Our target is a glycolipid transfer protein domain-containing protein from Didymodactylos carnosus, possibly just one domain of it. The site is mostly helical, with aromatic and small hydrophobic side chains alongside a few charged ones. Everything said here about binding is inferred from computed structures, and nothing has been measured.

Here is the target: MASTEDNNYSLDKVYNTWQVVLREDGTVLLPEFIAAFRELIKFFDHLNIVFSFVSRDLVDKFVLIENLCKSEKYDYYKSVQTMLKYETSISSYDGTIALLRLLRALEFTYKFLQRSFLSETTKSTKTIAYETYKESLYKRHSKAVQWAVWAATNTLPKQQQLKQQLLKGEKEAGTVDKTFPIISNVYSAINNLYTEKDLLELVSL

And here is our starting binder, a nanobody of 115 residues: QVQLQESGGGLVQPGGSLRLSCAASGSLLGFLGVGWYRQPPGKQREWVATITFTGLTIYADSVKGRFAISRDNAKNTVYLQMNDLKPEDTAVYYCNAMGLFGESWGQGTQVTVSS

In silico complex, binder last:
């Protein structure tokens, strides 16, 4: 049996993968989170090659956590909760730091996409992107990095093109309206877990 | 991890010119930008110039009009053309590639401006 993988972004894939990350009992499944985020970040690869820096910086964090999930320590990496408990107990924070960085990137990513979809015609995609960046990663970056991000936002496509691309692969109308609340709930669940353990500022960047 | 190697430093008289090169072991397209820093004798490292991945250039006030940063993506190389050099430009010059969550640094190349 031949296996073919679709490497292209699809809203249905994002929806389907994100649905299974947060369990009803509050457990955040870690391998599933990584897989879901990989589907979401394909959107930026799809925009144009100029945004490949986003995917590349995140891939290292994805790979780090995936390797932990496949290691002999895999039982500790089934959920965010078990990872945080384990790594705190041994004072070794490799997965915890990688996930924190992914959480910071997720805050930018889903907020930017949601706001771009919902935005009024009075704001450009570059304005939305930079405002969202200022709410998330900006404070952690040097002036040089802040300028580089500003330059990146100037290359974003116009709002209507970006909205059309966001809906790619949607089979039922309203899938985007179901998807972003799911992602937001996962973000909040992880953020709360880090807050409870006082880990949100474990590393400055 | 990309590795960065600076070259082109040396001894030059005031008013002279040098061109520094920063060669990367891999693609620079995965970075937000590439910058040059310098560390004068007995001083802290200071920012000199940056070229973003979109080609936007930004300079420290002390070098504006005298230095020009440029990029050759085919060669994975960034250049710093330094003109009208002054004794205060004497420093070890470092190349720096900026990512979202970290930076890569070269080993540095010495520039000495002396009569």
């Amino acid at each position: 049996m031949a296996s073919t993988e679709d490497n292209n972004y699809s809203l249905d894939k994002v929806y389907n993968t994100w649905q299974v990350v947060l369990r009803e009992d509050g457990t955040v499944l870690l391998p599933e989170f990584i897989a879901a985020f990989r589907e979401l970040i394909k959107f930026f690869d799809h925009l144009n090659i100029v945004f490949s820096f986003v995917s590349r910086d995140l891939v290292d964090k994805f790979v780090l956590i995936e390797n932990l999930c496949k290691s002999e320590k895999y039982d500790y990496y089934k959920s965010v909760q078990t990872m945080l408990k384990y790594e705190t107990s041994i004072s070794s924070y490799d997965g915890t730091i990688a996930l924190l960085r992914l959480l910071r990137a997720l805050e930018f990513t889903y907020k930017f996409l949601q706001r771009s979809f919902l935005s009024e015609t009075t704001k450009s995609t570059k304005t939305i992107a930079y405002e969202t960046y200022k709410e998330s990663l900006y404070k952690r970056h040097s002036k040089a990095v802040q300028w580089a991000v500003w330059a990146a936002t100037n290359t974003l496509p116009k709002q209507q093109q970006l909205k059309q691309q966001l809906l790619k692969g949607e089979k039922e109308a309203g899938t985007v309206d179901k998807t972003f609340p799911i992602i937001s709930n996962v973000y909040s669940a992880i953020n709360n877990l880090y807050t409870e353990k006082d880990l949100l500022e474990l590393v400055s960047l | 991890q990309v590795q960065l190697q600076e070259s082109g430093g040396g001894l030059v008289q005031p008013g002279g010119s040098l061109r520094l090169s920063c060669a990367a072991s891999g693609s620079l397209l995965g970075f937000l930008g590439v910058g040059w820093y310098r560390q004068p004798p007995g001083k802290q490292r200071e920012w000199v110039a940056t070229i973003t991945f979109t080609g936007l250039t930004i300079y420290a006030d002390s070098v504006k009009g005298r230095f020009a940063i440029s990029r050759d993506n085919a060669k994975n190389t960034v250049y710093l053309q330094m003109n009208d050099l002054k004794p205060e430009d004497t420093a070890v010059y470092y190349c720096n590639a900026m990512g979202l969550f970290g930076e890569s640094w070269g080993q540095g190349t010495q520039v000495t401006v002396s009569s």

Numbering runs sequentially along each chain, rather than by an antibody scheme. At the start, Leu32 in the binder's CDR1 rests on target Phe53, Ala148 and Val149. CDR2 covers the area around target Trp147, while Leu100 and Phe101 of CDR3 meet target Asp57 and its neighbours. Note that both chains have a Phe53.

## Design 1

With Thr50 to Tyr and Leu100 to Phe, the binder's predicted hold loosens sharply. Thr50, in CDR2, only grazes target Ala144, but Leu100 lies against target Phe53, Val54 and Asp57, with backbone hydrogen bonds to Asp57 and His141. The variant cannot be placed reliably, and we cannot divide the blame. The starting design stays the current lead.

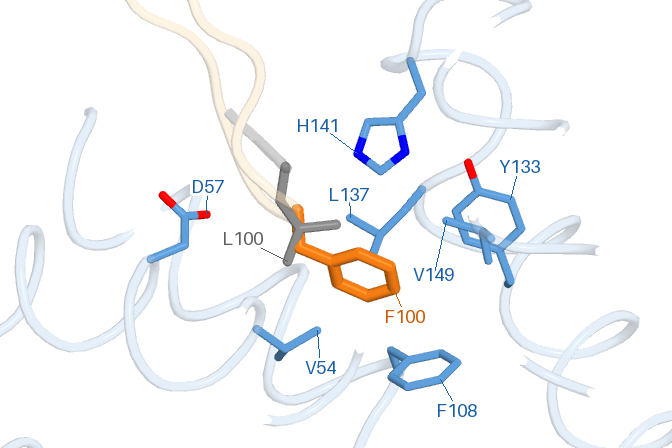
Leu100 to Phe, with the old side chain gray, the new one orange, and target residues including Val54, Asp57 and His141 blue. These views use one predicted model apiece and draw its polar contacts as dashes; some don't hold up in repeat predictions, and the text doesn't count them.

## Design 2

Judged against the current lead, the Gly30 to Arg variant's modelled hold is far looser. This CDR1 glycine brushes target Phe53 and Arg56. No dependable pose emerges with arginine, perhaps because it brings bulk and positive charge next to another arginine.

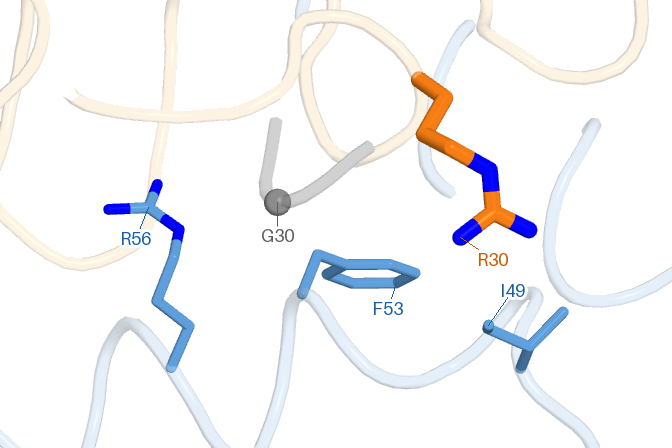
Gly30 to Arg, overlaid on the earlier pose near target Phe53 and Arg56.

## Design 3

The predicted consequence of Gly30 to Gln with Phe31 to Asp is greatly weakened binding. Both original residues lightly touch target Phe53, and the variant has no clear placement. Polar groups may suit that aromatic neighbour poorly, though either edit could be responsible.

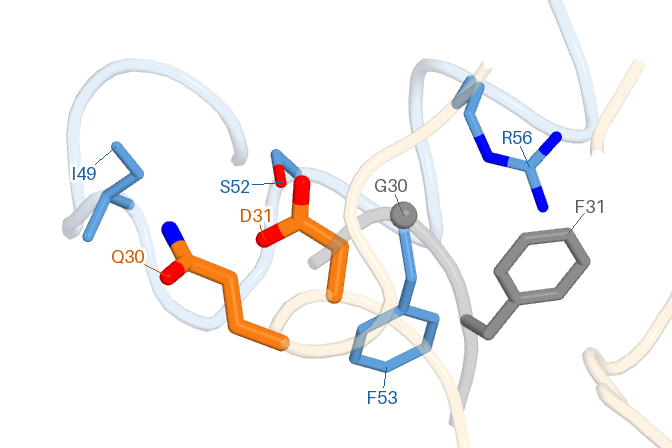
Gly30 to Gln and Phe31 to Asp, overlaid on the earlier pose beside target Ser52, Phe53 and Arg56.

## Design 4

Gly30 to Arg with Leu100 to Ile is expected to strongly disfavor complex formation. The edits flank target Phe53, and the new contacts are too uncertain to read. Since the arginine is damaging alone, we learn little about the isoleucine.

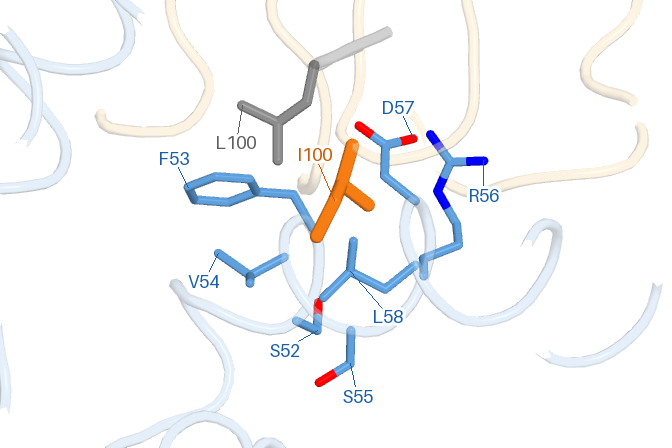
Leu100 to Ile, superimposed on the earlier pose with target Phe53, Val54 and Asp57.

## Design 5

As for Leu32 to Tyr, the binder ends up binding far worse in the prediction. Leucine nestles among target Phe53, Ala148 and Val149, whereas tyrosine yields no convincing complex. A larger ring with a polar tip probably fits this hydrophobic space badly.

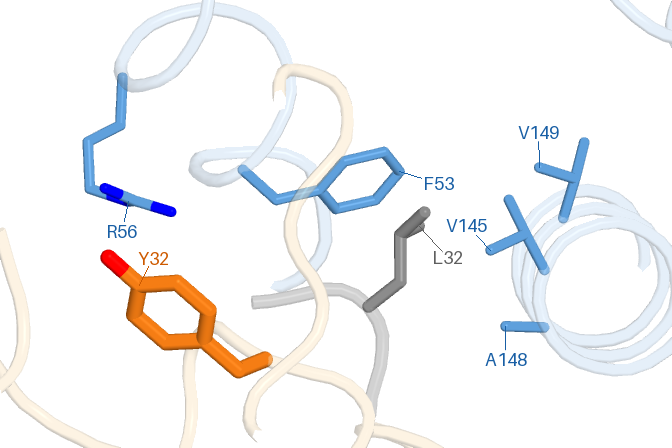
Leu32 to Tyr, set on the earlier pose among target Phe53, Ala148 and Val149.

## Design 6

Phe31 to Tyr with Thr54 to Phe is predicted to leave the binder binding much less tightly. Phe31 skims target Phe53, and Thr54 in CDR2 skims target Ala151, Ala152 and Thr155. A ring might crowd that helix, but with paired edits and no reliable pose, this is a guess.

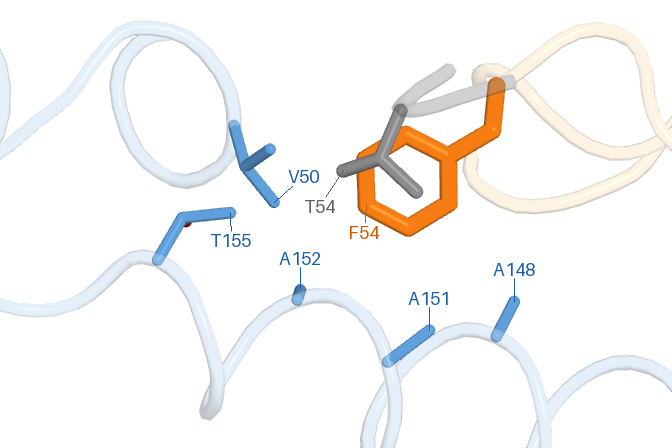
Thr54 to Phe beside target Ala151, Ala152 and Thr155.

## Design 7

With Gly30 to Arg and Thr54 to Ser, the computed hold loosens greatly. Light contacts near target Arg56 and Thr155 give way to an uncertain placement. The arginine could account for this by itself, and we still keep the starting design.

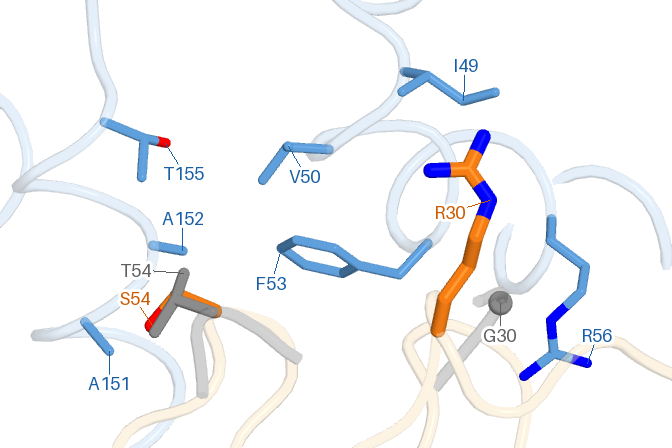
Gly30 to Arg and Thr54 to Ser, laid over the earlier pose with target Phe53, Arg56, Ala151 and Thr155.

## Design 8

Judged against the current lead, the Phe53 to Tyr variant's predicted hold is firmer. The binder's phenylalanine, in CDR2, leans on target Val50, Phe53 and Ala152. Tyrosine instead meets target Phe51 and Phe53 and hydrogen-bonds to Ser52, which also gains a backbone hydrogen bond with binder Leu29. The hydroxyl seems to add a polar partner while the ring keeps its aromatic company. This becomes the current lead.

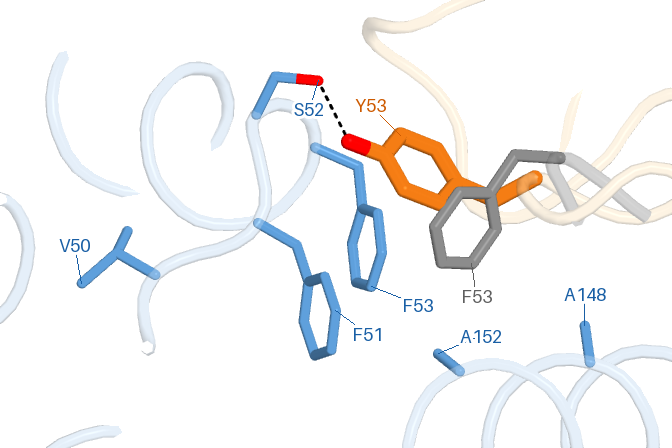
Binder Phe53 to Tyr, with target Phe51, Ser52 and Phe53.

## Design 9

The computed consequence of Leu56 to Tyr is essentially preserved binding. This CDR2 side chain shifts from target Trp147 to Trp150 and Ala151, apparently an even trade. We keep the leucine.

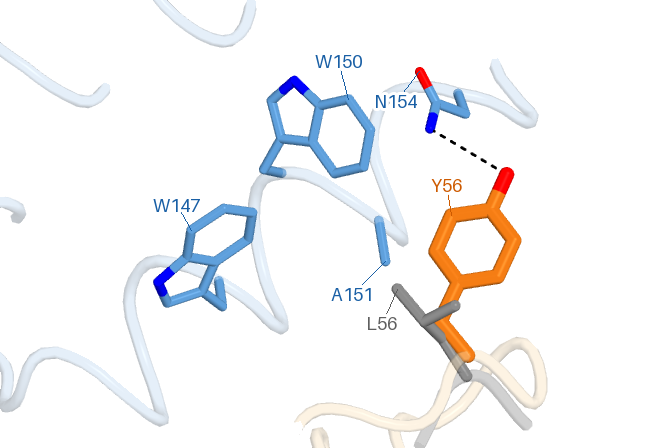
Leu56 to Tyr near target Trp147, Trp150 and Ala151.

## Design 10

Leu32 to Trp is predicted to heavily disfavor complex formation. Where leucine fits between target Phe53 and Val149, tryptophan gives no trustworthy pose. Together with the tyrosine result, this suggests a limit on size or shape.

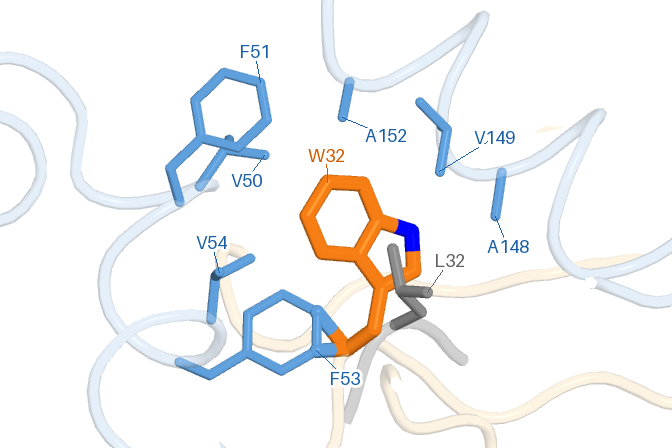
Leu32 to Trp among target Phe53, Ala148 and Val149.

## Design 11

As for Ser27 to Glu, the modelled binder ends up binding worse. Ser27, in CDR1, makes a backbone hydrogen bond to target Arg56. You might expect a salt bridge from glutamate, but it finds no lasting partner. Binder Leu29 and Tyr53 also lose their bonds to target Ser52, and Tyr53 trades target Phe51 for Val50. A new contact between binder Thr50 and target Trp147 apparently cannot compensate, so serine stays.

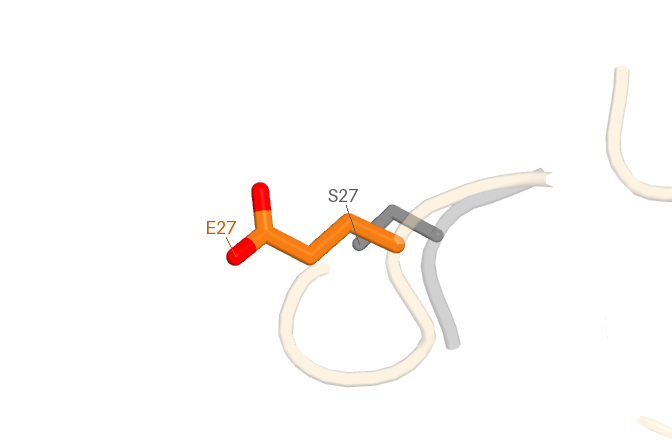
Ser27 to Glu, with no target residue close enough to draw.

## Design 12

Leu100 to Phe, now alone, is expected to leave the binder binding less tightly. The ring keeps the backbone hydrogen bonds and reaches further, to target Phe108, Tyr133, Leu137 and Val149. Binder Phe101 gains contacts too, but loses target Arg101, while binder Met98 leaves target Ala144 and binder Tyr53 leaves target Phe51. Accommodating the ring may cost more elsewhere than it earns locally. The current lead stands.

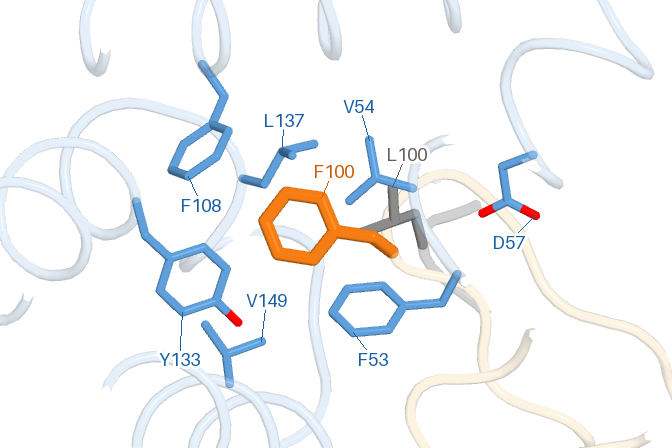
Leu100 to Phe with target Phe53, Phe108, Tyr133 and Leu137.

## Design 13

With Thr54 to Asn and Leu100 to Ile, the predicted hold tightens. Asn54 only brushes target Ala151 and Thr155. Ile100 sits against target Phe53 and His141, where leucine met Phe53, Val54 and Asp57, and its backbone bonds survive. Binder Tyr53 even loses its hydrogen bond to target Ser52, so the contacts offer no clear explanation. Both edits join the current lead.

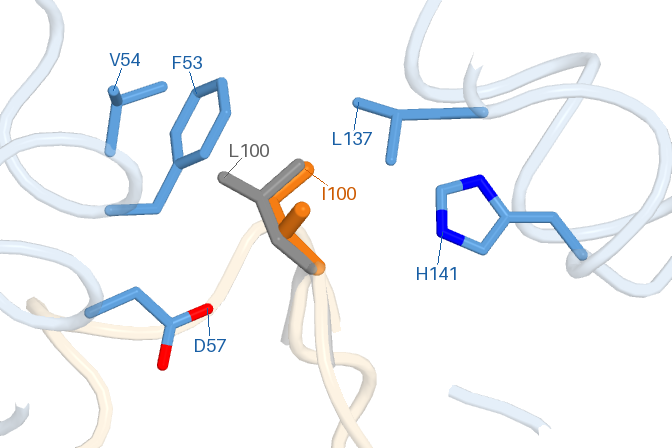
Leu100 to Ile beside target Phe53, Asp57 and His141.

## Design 14

Judged against the current lead, the variant with Gly30 to Ala and Ile58 to Asn has a firmer computed hold. Alanine turns a glancing touch on target Arg56 into real packing, while position 58, in CDR2, stays against target Trp147. A methyl group may fill a gap that longer side chains cannot use, but neither edit is tested alone. We carry both forward.

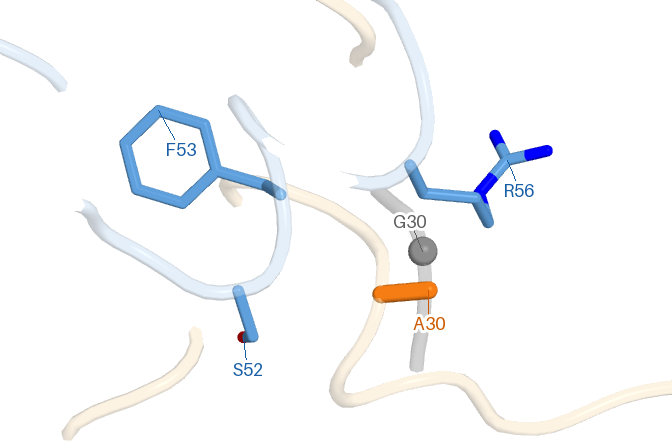
Gly30 to Ala near target Ser52, Phe53 and Arg56.

## Design 15

The predicted consequence of Thr52 to Phe is much weaker binding. This CDR2 threonine touches target Trp147 and Ala148, and the ring retains only Ala148. Although binder Phe101 gains target Ala105, binder Leu29, Ala30 and Leu32 lose target Ser52, Arg56 and Val149, respectively. The bulk may lever CDR1 away, and we keep threonine.

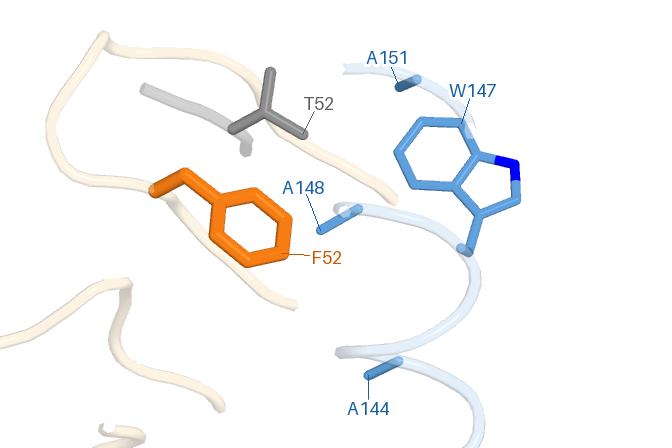
Thr52 to Phe beside target Trp147 and Ala148.

## Design 16

Leu29 to Asn with Gly99 to Asn is expected to leave complex formation about unaffected. Position 29 gives up its backbone bond to target Ser52, while Asn99 in CDR3 settles against target Asp57, which glycine scarcely reached. Loss and gain may cancel, and neither edit is kept.

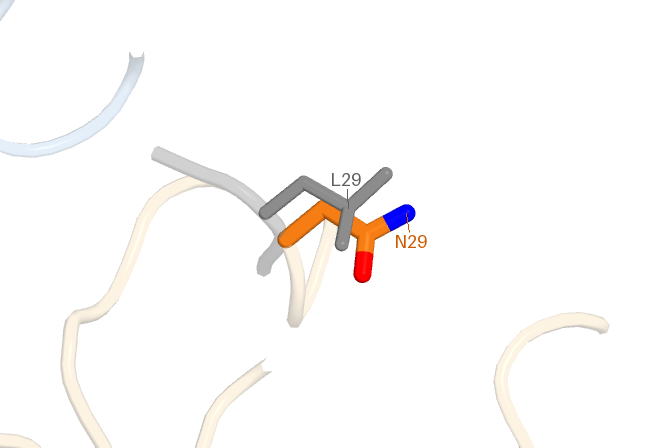
Leu29 to Asn, with no target residue within drawing range.

## Design 17

As for Leu32 to Tyr with Gly102 to Ser, predicted binding ends up far worse. Leu32 contacts target Phe53, Val145, Ala148 and Val149, whereas Gly102 in CDR3 just grazes target Leu205. The variant has no credible pose, echoing the tyrosine edit alone, so we cannot judge the serine.

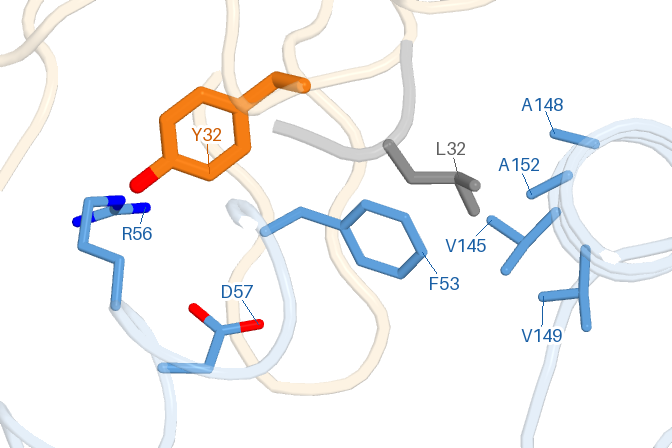
Leu32 to Tyr, placed on the earlier pose among target Phe53, Val145, Ala148 and Val149.

## What this target wants

The best overall is design 14, carrying Gly30 to Ala, Phe53 to Tyr, Thr54 to Asn, Ile58 to Asn and Leu100 to Ile. It is predicted to bind far better than the start, with moderate confidence in its interface.

Here is its sequence: QVQLQESGGGLVQPGGSLRLSCAASGSLLAFLGVGWYRQPPGKQREWVATITYNGLTNYADSVKGRFAISRDNAKNTVYLQMNDLKPEDTAVYYCNAMGIFGESWGQGTQVTVSS

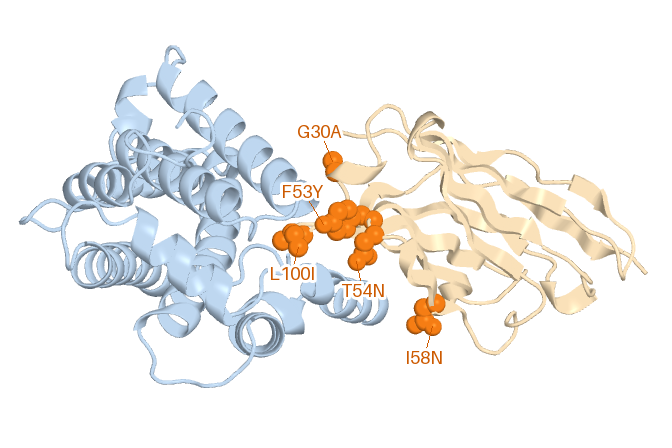
The whole final complex, with the target pale blue, the binder pale orange, and side chains that differ from the start as orange spheres.

The predictions favor a binder that surrounds target Phe53 with well-sized hydrophobic groups: leucine at binder position 32, tyrosine at 53 and a branched aliphatic residue at 100, with backbone bonds to target Asp57 and His141. The tyrosine is the only improvement shown in isolation. Binder Thr50, Thr52, Leu56 and Asn58 cover target Trp147, with tyrosine tolerated at 56. Binder Met98 rests on target Ala144 and Val145, and binder Phe101 on target Asp57, Leu58, Lys61 and Arg101, though neither position is varied.

The predictions also favor a small residue at binder position 30, beside target Arg56, and serine over glutamate at 27. They argue against arginine at 30 and against aromatic rings at 32, 52 and 100, where fit appears to matter more than added bulk.